Designing a minibinder for a TerB family tellurite resistance protein

This site asks a binder to cover oily side chains while accommodating the charged ones around them. Burying nonpolar surface is generally favorable, but taking water away from a charge is costly unless a partner replaces it. The target is a bacterial TerB family tellurite resistance protein, and the binder is a helical minibinder of 89 residues. Every structure and outcome here reflects a computed view of the interface, not a laboratory measurement.

Target sequence: MDEFTRRKLCRLIAGVVVVDDDLDPAEDAFINNLLKKFELGSEERDALFPIMDGDEAARELMTFPEAVRGEAFGILVEAAAADKKYATEERVFLERVAEVIGVPKAELDKMMEKALAG

Starting binder sequence: SSRRERARQLRFMMRILYGIASVFKLPDDPEGKRAIEKLREFLRIDDAEFSPGQIEEIKEVIREVASFLIEKTSDEFVRILLEAILESV

Structure prediction before any mutation:
């Protein structure tokens, strides 16, 4: 996986983390302090912490080389599973991504079970 | 403002760090691997249950992982995230 693809994947991970946390003031405070400290605007905020749904994330994954798309999705699932709190919003997000990129729901469920166990 | 808000902020930073660490695949660096595994262990604990001692340990693990990852990336996007985490801890 080349460096450009890694950056895109890190952006997707930040997006999954943000969608999982609803309206948490502590996260907003961290993001706002970051933007203020580095003198960044709304464009940079959207680049760092994209607010995206499963369709938008799937479109981003479809820009990845096909040979690494499965690996990239597996990393996204692992990042989502790290927090054992596997929220409904996160599940809906990942299920939609899997549907668009062609990963059967049963396969996603196995990936998630393995990641939650490990 | 509260200790609970701080614990949730630390969890948010740990989730981002763990995700970034997964992208870089550092299986052959035992010090980096150990720090990342500590991150994962803390993520499995409810942030409402973090003791003051655990909060201090989490800060140290966050610093260790973020500093390690900064050495592994040349990408400005990833670097800004890591530097912001280090300065917020």
């Amino acid at each position: 996986m080349d460096e450009f693809t890694r950056r895109k994947l890190c952006r997707l991970i930040a997006g999954v983390v943000v969608v999982d946390d609803d309206l948490d003031p502590a996260e907003d405070a961290f993001i706002n302090n970051l933007l203020k400290k580095f003198e960044l605007g709304s464009e940079e905020r959207d680049a760092l912490f994209p607010i995206m749904d499963g369709d938008e994330a799937a479109r981003e994954l479809m820009t990845f080389p096909e040979a690494v798309r499965g690996e990239a999705f597996g990393i996204l699932v692992e990042a989502a599973a790290a927090d054992k709190k596997y929220a409904t919003e996160e599940r809906v997000f990942l299920e939609r991504v899997a549907e668009v990129i062609g990963v059967p729901k049963a396969e996603l469920d196995k990936m998630m079970e393995k990641a939650l166990a490990g | 403002s509260s200790r609970r808000e701080r614990a949730r902020q630390l969890r948010f930073m740990m989730r981002i760090l763990y995700g970034i660490a997964s992208v870089f695949k550092l299986p052959d660096d035992p010090e980096g691997k150990r720090a990342i595994e500590k991150l994962r262990e803390f993520l499995r604990i409810d942030d409402a249950e973090f003791s003051p001692g655990q909060i201090e340990e989490i800060k140290e693990v966050i610093r260790e992982v973020a500093s390690f990852l900064i050495e592994k990336t040349s990408d400005e996007f990833v670097r800004i995230l890591l530097e912001a985490i280090l300065e917020s801890v």

Each trial makes one or more swaps in the current lead, the best binder so far. Residues belong to the binder unless marked as the target's.

Trial 1. The swap is G to F at position 19, in helix 1, where glycine only grazes target I13 and A79. It is predicted to destabilize the complex greatly, and is dropped. No reliable binding pose emerges, probably because the helix lies too close to the target here to admit a ring.

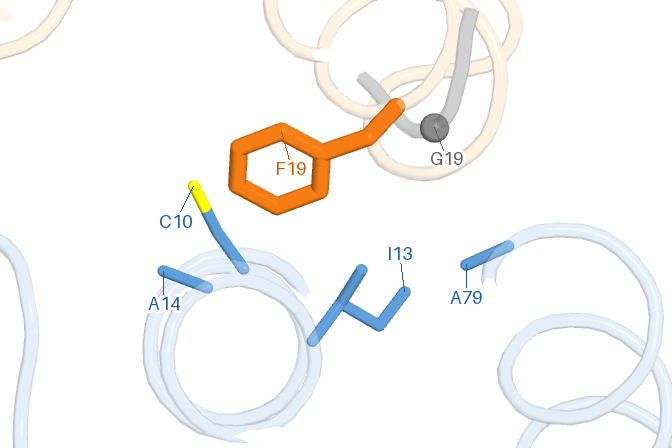
G to F at position 19 beside target C10, I13, A14 and A79, with the old side chain gray, the new one orange and target residues blue. In every panel, a dashed line is a polar contact in that particular model; a bond that most other predictions lack is treated as absent in the text.

Trial 2. K to L at position 25 replaces a loop lysine salt-bridged to target E71, and R to Q at position 40 replaces a helix 2 arginine hydrogen-bonded to the backbone of target G118. Predicted affinity stays about level with the current lead, which stands. Neither new residue holds a contact, suggesting that these polar links are dispensable.

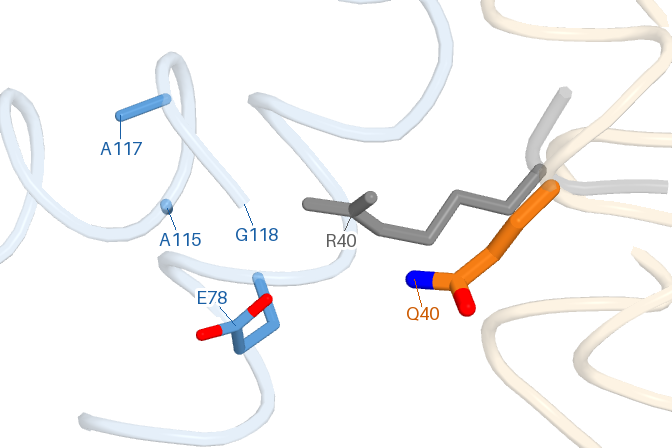
R to Q at position 40, with target E78, A115, A117 and G118.

Trial 3. I to F at position 20 changes a helix 1 residue resting against target C10. The binder is predicted to bind more readily, and becomes the current lead. F20 keeps target C10 and also reaches target I13, so the ring probably covers this nonpolar patch more fully.

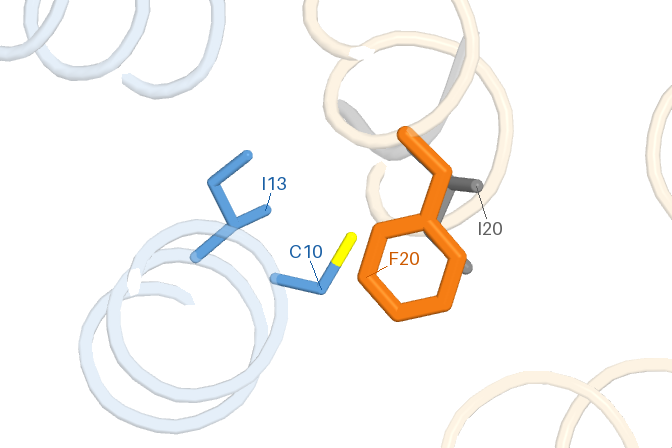
I to F at position 20, with target C10 and I13.

Trial 4. E to F at position 5, in helix 1, accompanies S to Q at position 88, in helix 4. The old residues touch target A26 and F30, respectively. The pair stabilizes the modelled complex, and both swaps are carried forward. F5 spreads over target P25, A26 and A29, while Q88 hydrogen-bonds to target N33 and the backbone of target F30. Either the broader nonpolar cover or the longer polar reach could explain the gain.

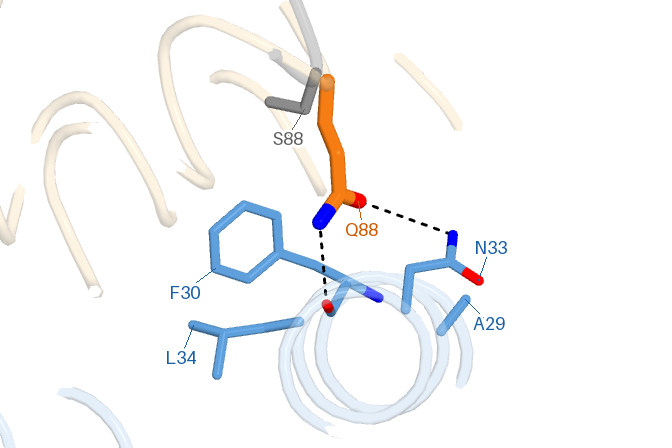
S to Q at position 88, with target A29, F30, N33 and L34.

Trial 5. E to L at position 64 alters a helix 3 residue with no lasting target contact. Computed affinity shows no real departure from the current lead, so the swap is left behind. Leucine finds no partner either, presumably because this position lies outside the interface.

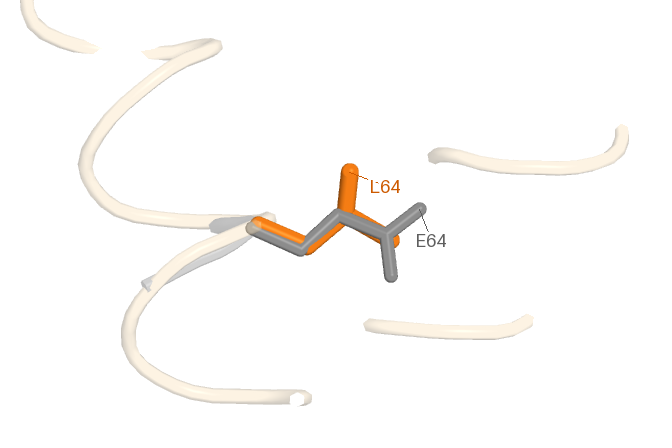
E to L at position 64, with no target residue near enough to draw.

Trial 6. Helix 1 takes R to Q at position 8, Q to R at position 9 and F to M at position 12. R8 pairs with target D24, Q9 hydrogen-bonds to the backbone of target A26, and F12 nestles among target V17, V18, E27, F30, I31 and F49. The variant is predicted to bind less readily and is dropped. Q8 loses the salt bridge, R9 loses the hydrogen bond, and M12 retains only target V18, E27 and F30. Any of these losses could contribute.

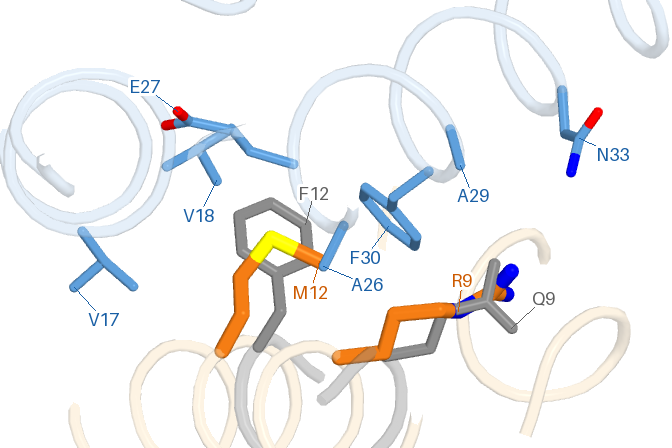
F to M at position 12 and Q to R at position 9, with target V17, V18, A26, E27 and F30.

Trial 7. Q to S at position 9 joins F to M at position 12, again changing the contacts with target A26 and the pocket around target F30. The pair is predicted to destabilize the complex and is not kept. S9 holds no contact, M12 misses target E27 and F49, and F5 leaves its patch. Methionine may fill the pocket less well than a ring, although both trials also remove Q9.

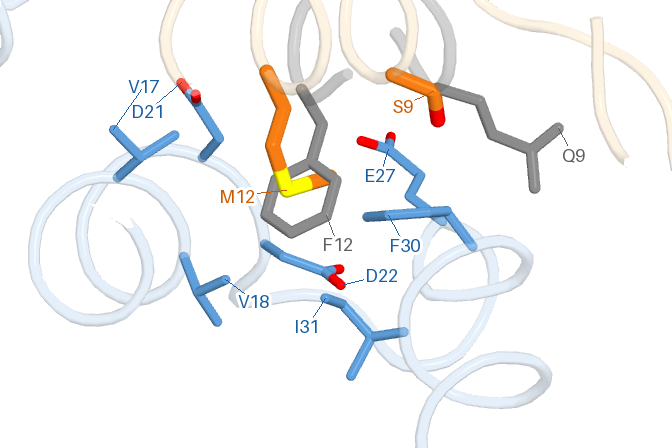
F to M at position 12 and Q to S at position 9, with target V17, V18, D21, F30 and I31.

Trial 8. L to Y at position 43 changes a helix 2 contact with target D83, and D to S at position 75 replaces a loop aspartate salt-bridged to target R7. Predicted affinity falls far below the current lead, which stays. The binder cannot be placed with confidence. Tyrosine may crowd the interface, but this trial cannot separate the swaps.

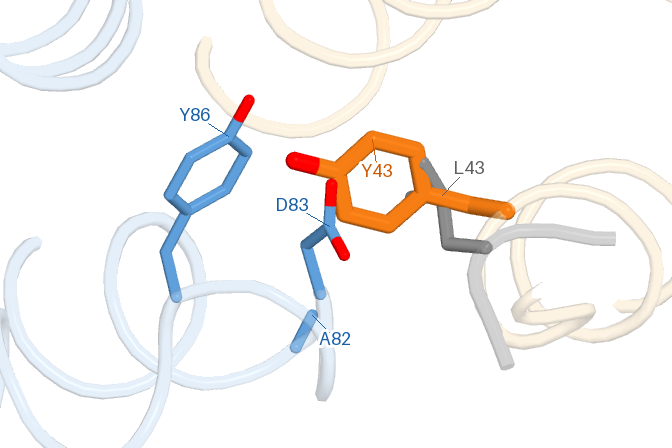
L to Y at position 43, laid onto the earlier design's pose, with target A82, D83 and Y86.

Trial 9. F to Y at position 77 adds a hydroxyl to a helix 4 ring lying against target R11 and L48. The binder is expected to bind much as before, and the current lead stands. Y77 touches target A47 and L48, apparently exchanging one contact for a comparable one.

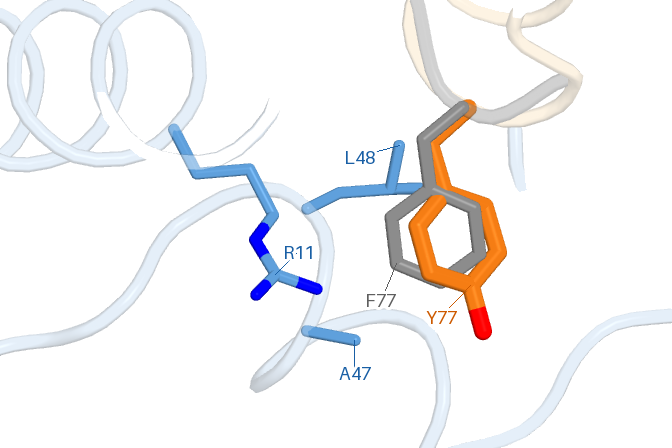
F to Y at position 77, with target R11, A47 and L48.

Trial 10. The swaps are I to W at position 16, G to I at position 19 and R to I at position 40. I16 touches target A14 and V17, G19 skims target I13 and A79, and R40 now engages target E78 and A115. Together they greatly destabilize the predicted complex and are discarded. No dependable pose remains. Added bulk on helix 1 is a plausible cause, as in trial 1, though no swap is isolated.

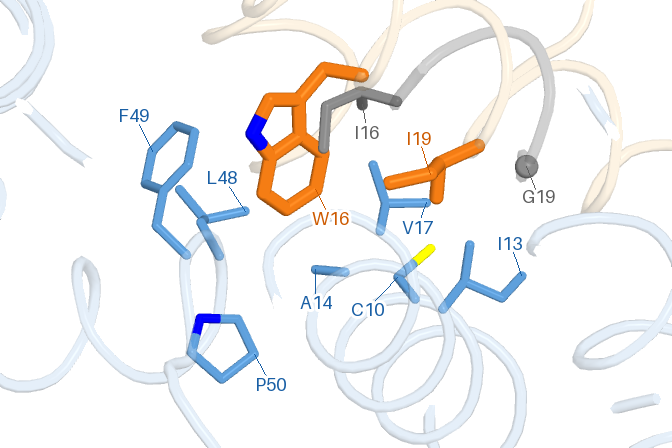
I to W at position 16 and G to I at position 19, with target I13, A14, V17 and F49.

Trial 11. L to A at position 43 shortens the side chain that meets target D83. Computed affinity declines from the current lead, so leucine stays. A43 only brushes target A82 and D83, suggesting that a methyl group is too short to support this edge of the interface.

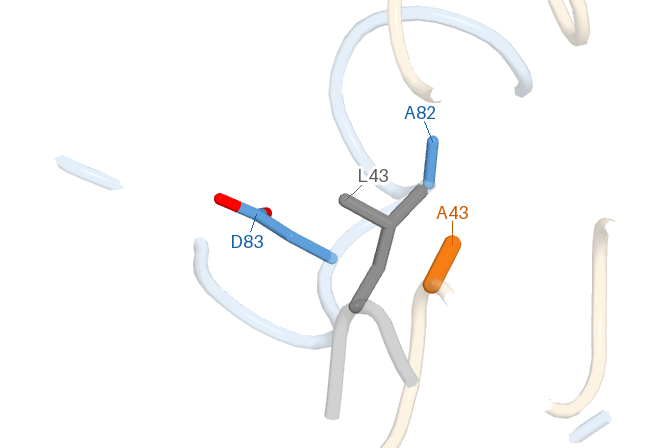
L to A at position 43, with target A82 and D83.

Trial 12. R to W at position 15 comes with D to E at position 75. R15, in helix 1, lies on target V17 and forms salt bridges with target D20, D21, D83 and E90, while D75 pairs with target R7. The binder is predicted to bind about as before, and neither swap is kept. E75 preserves its bridge. W15 touches target V17, D83 and E90 and hydrogen-bonds to the backbone of target A79, which may offset the lost charge pairing.

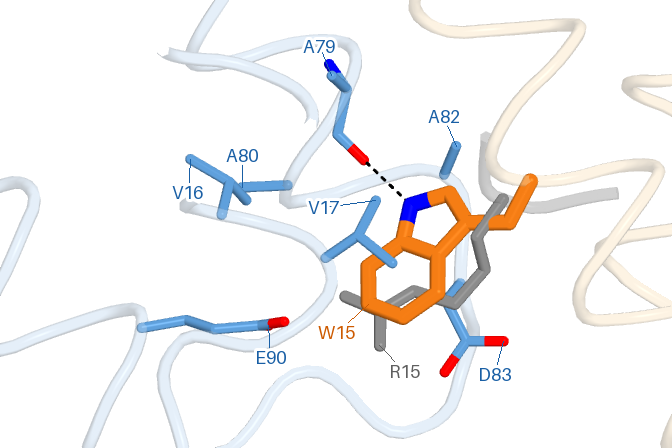
R to W at position 15, with target V17, A79, D83 and E90.

Trial 13. Helix 1 takes F to L at position 5, R to F at position 15 and F to M at position 24. F5 covers the patch around target A26, R15 meets the target's acidic cluster, and F24 rests on target R6 and C10. The set is predicted to destabilize the complex severely and is dropped. The pose becomes uncertain, so contacts cannot explain the result. Disturbing both ends and the middle of the helix may be too much at once.

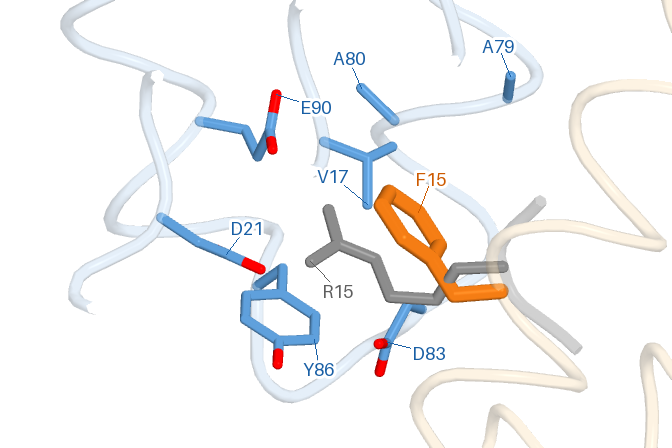
R to F at position 15, with target V17, D21, D83, Y86 and E90.

Trial 14. F to R at position 24 puts a charge where the ring meets target R6 and C10. Predicted affinity declines from the current lead, and phenylalanine stays. R24 forms a salt bridge with target E3 but gives up the ring's contacts. A bridge that competes with water is probably worth less than that packing.

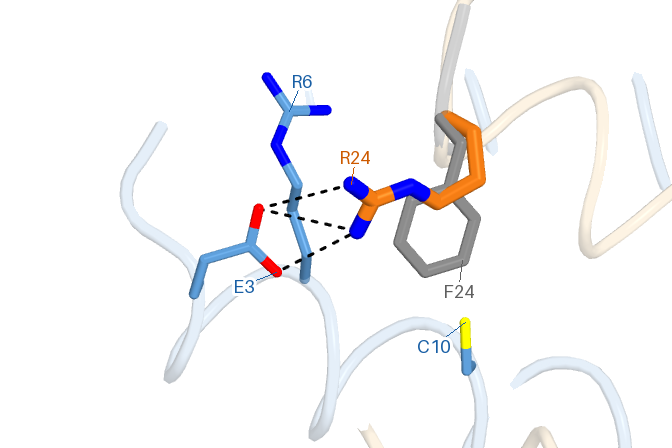
F to R at position 24, with target E3, R6 and C10.

Trial 15. D to Y at position 75 replaces the partner of target R7, and L to Y at position 81 changes a helix 4 residue touching target L34, L48 and F49. The modelled complex is about as stable as before, so neither is kept. Y75 hydrogen-bonds to target R11, and Y81 to the backbone of target L48. These gains may only balance losses such as the salt bridge to target R7.

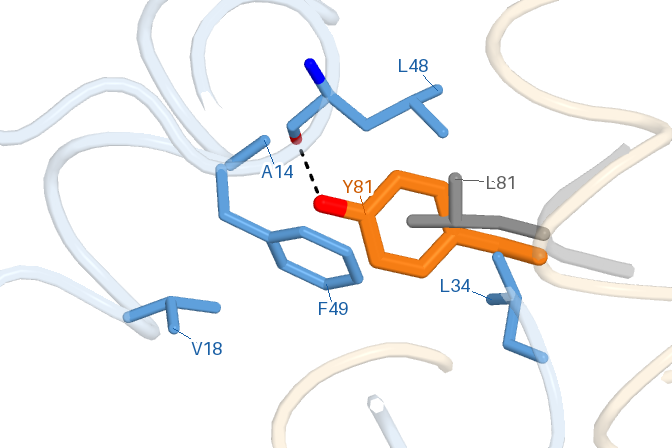
L to Y at position 81, with target A14, V18, L34, L48 and F49.

Trial 16. The swaps are R to H at position 11, F to Y at position 77 and L to M at position 81. R11, in helix 1, salt-bridges to target D83, while F77 and L81 both touch target L48. Predicted affinity improves over the current lead, and all three are carried forward. H11 touches target D83 without the bridge, Y77 meets target A47 and L48, and M81 meets target L48 and F49. Y77 alone made little difference, so the gain probably involves H11, M81 or the combination. The contacts do not settle which.

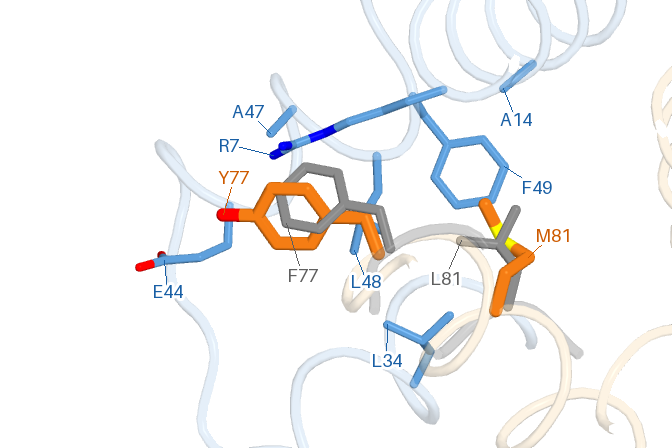
F to Y at position 77 and L to M at position 81, with target L34, A47, L48 and F49.

Trial 17. S to L at position 22 enlarges a helix 1 residue touching target I75, and D to S at position 75 replaces the acid paired with target R7. The binder is predicted to bind more readily and becomes the current lead. L22 spans target I75 and E78, while S75 still touches target R7 without a salt bridge. Leucine's added nonpolar surface may help, but neither swap is tested alone.

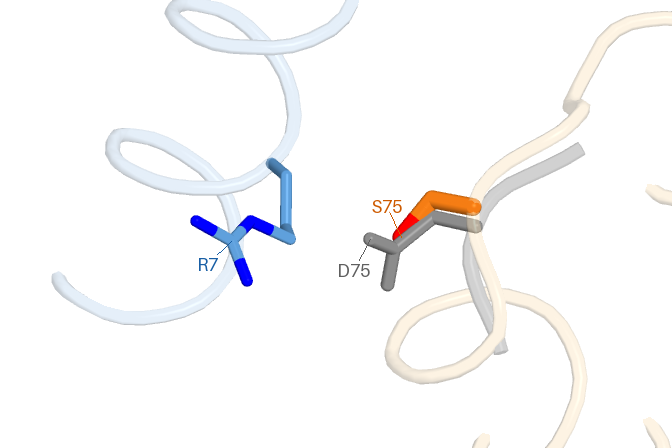
D to S at position 75, with target R7.

Trial 18. E to D at position 83 shortens a helix 4 acid in glancing contact with target K37 and F38. The predicted stability of the complex is essentially unchanged, and the swap is not kept. The aspartate only grazes target F38, consistent with a peripheral position.

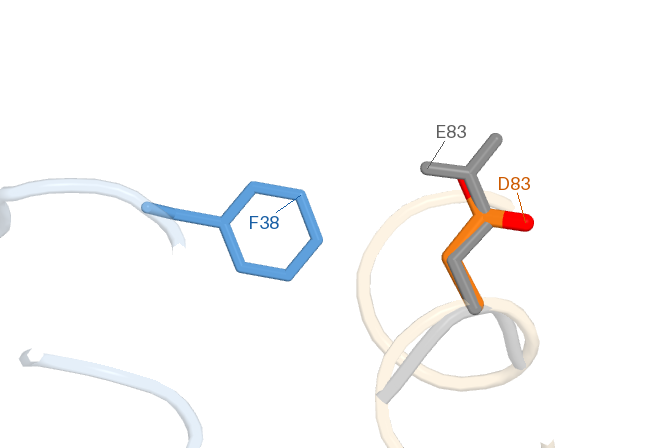
E to D at position 83, with target F38.

Trial 19. F to W at position 20 enlarges the ring on target C10 and I13, and L to Y at position 43 enlarges a residue now against target A82. Computed affinity declines steeply from the current lead, and both are rejected. Both residues keep their neighbors, and W20 even hydrogen-bonds to the backbone of target C10, so these contacts do not explain the fall. Y43 also appears in trial 8, whose other swap is now in the current lead, making tyrosine a suspect without clearing tryptophan.

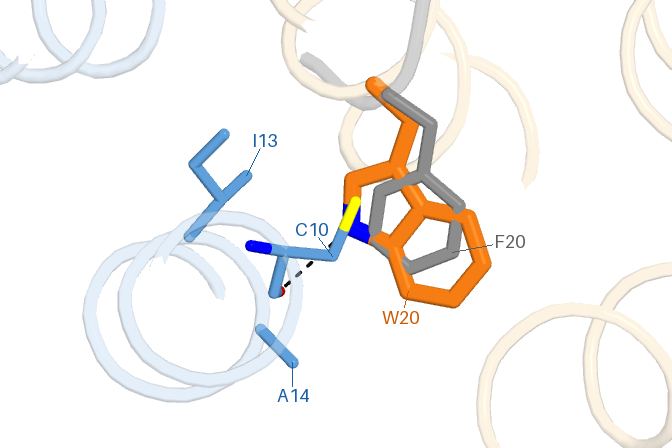
F to W at position 20, with target C10, I13 and A14.

The best design overall comes from trial 17 and is predicted to bind far better than the start, with a confidently modelled interface. It carries the new residues F5, H11, F20, L22, S75, Y77, M81 and Q88.

Final binder sequence: SSRRFRARQLHFMMRILYGFALVFKLPDDPEGKRAIEKLREFLRIDDAEFSPGQIEEIKEVIREVASFLIEKTSSEYVRIMLEAILEQV

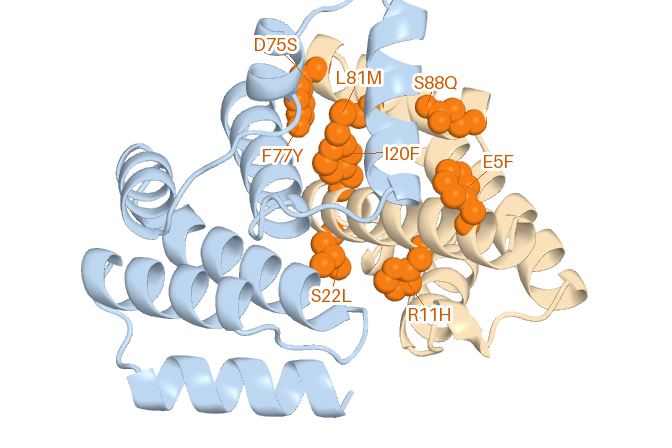
The whole final complex, with the target pale blue, the binder pale orange and side chains that differ from the start as orange spheres.

The predictions favor a largely nonpolar face on helix 1, with phenylalanine at position 12 in the pocket around target F30, at position 20 on target C10 and I13, and at position 24 against target R6. F20 is the only gain traced to a single swap, while F5 and L22 extend this face as parts of favorable pairs. Helix 4 adds an aromatic ring at position 77 and a hydrophobic side chain at position 81 over target L48 and F49, with glutamine at position 88 hydrogen-bonding to target N33. Helix 2 does best with leucine at position 43.

Salt bridges appear more negotiable, since those from positions 11, 15, 25 and 75 can each be lost in some combination without a predicted penalty. The predictions argue against bulk in place of G19, arginine at position 24 and alanine at position 43. Less certainly, they also disfavor tyrosine at position 43 and methionine at position 12.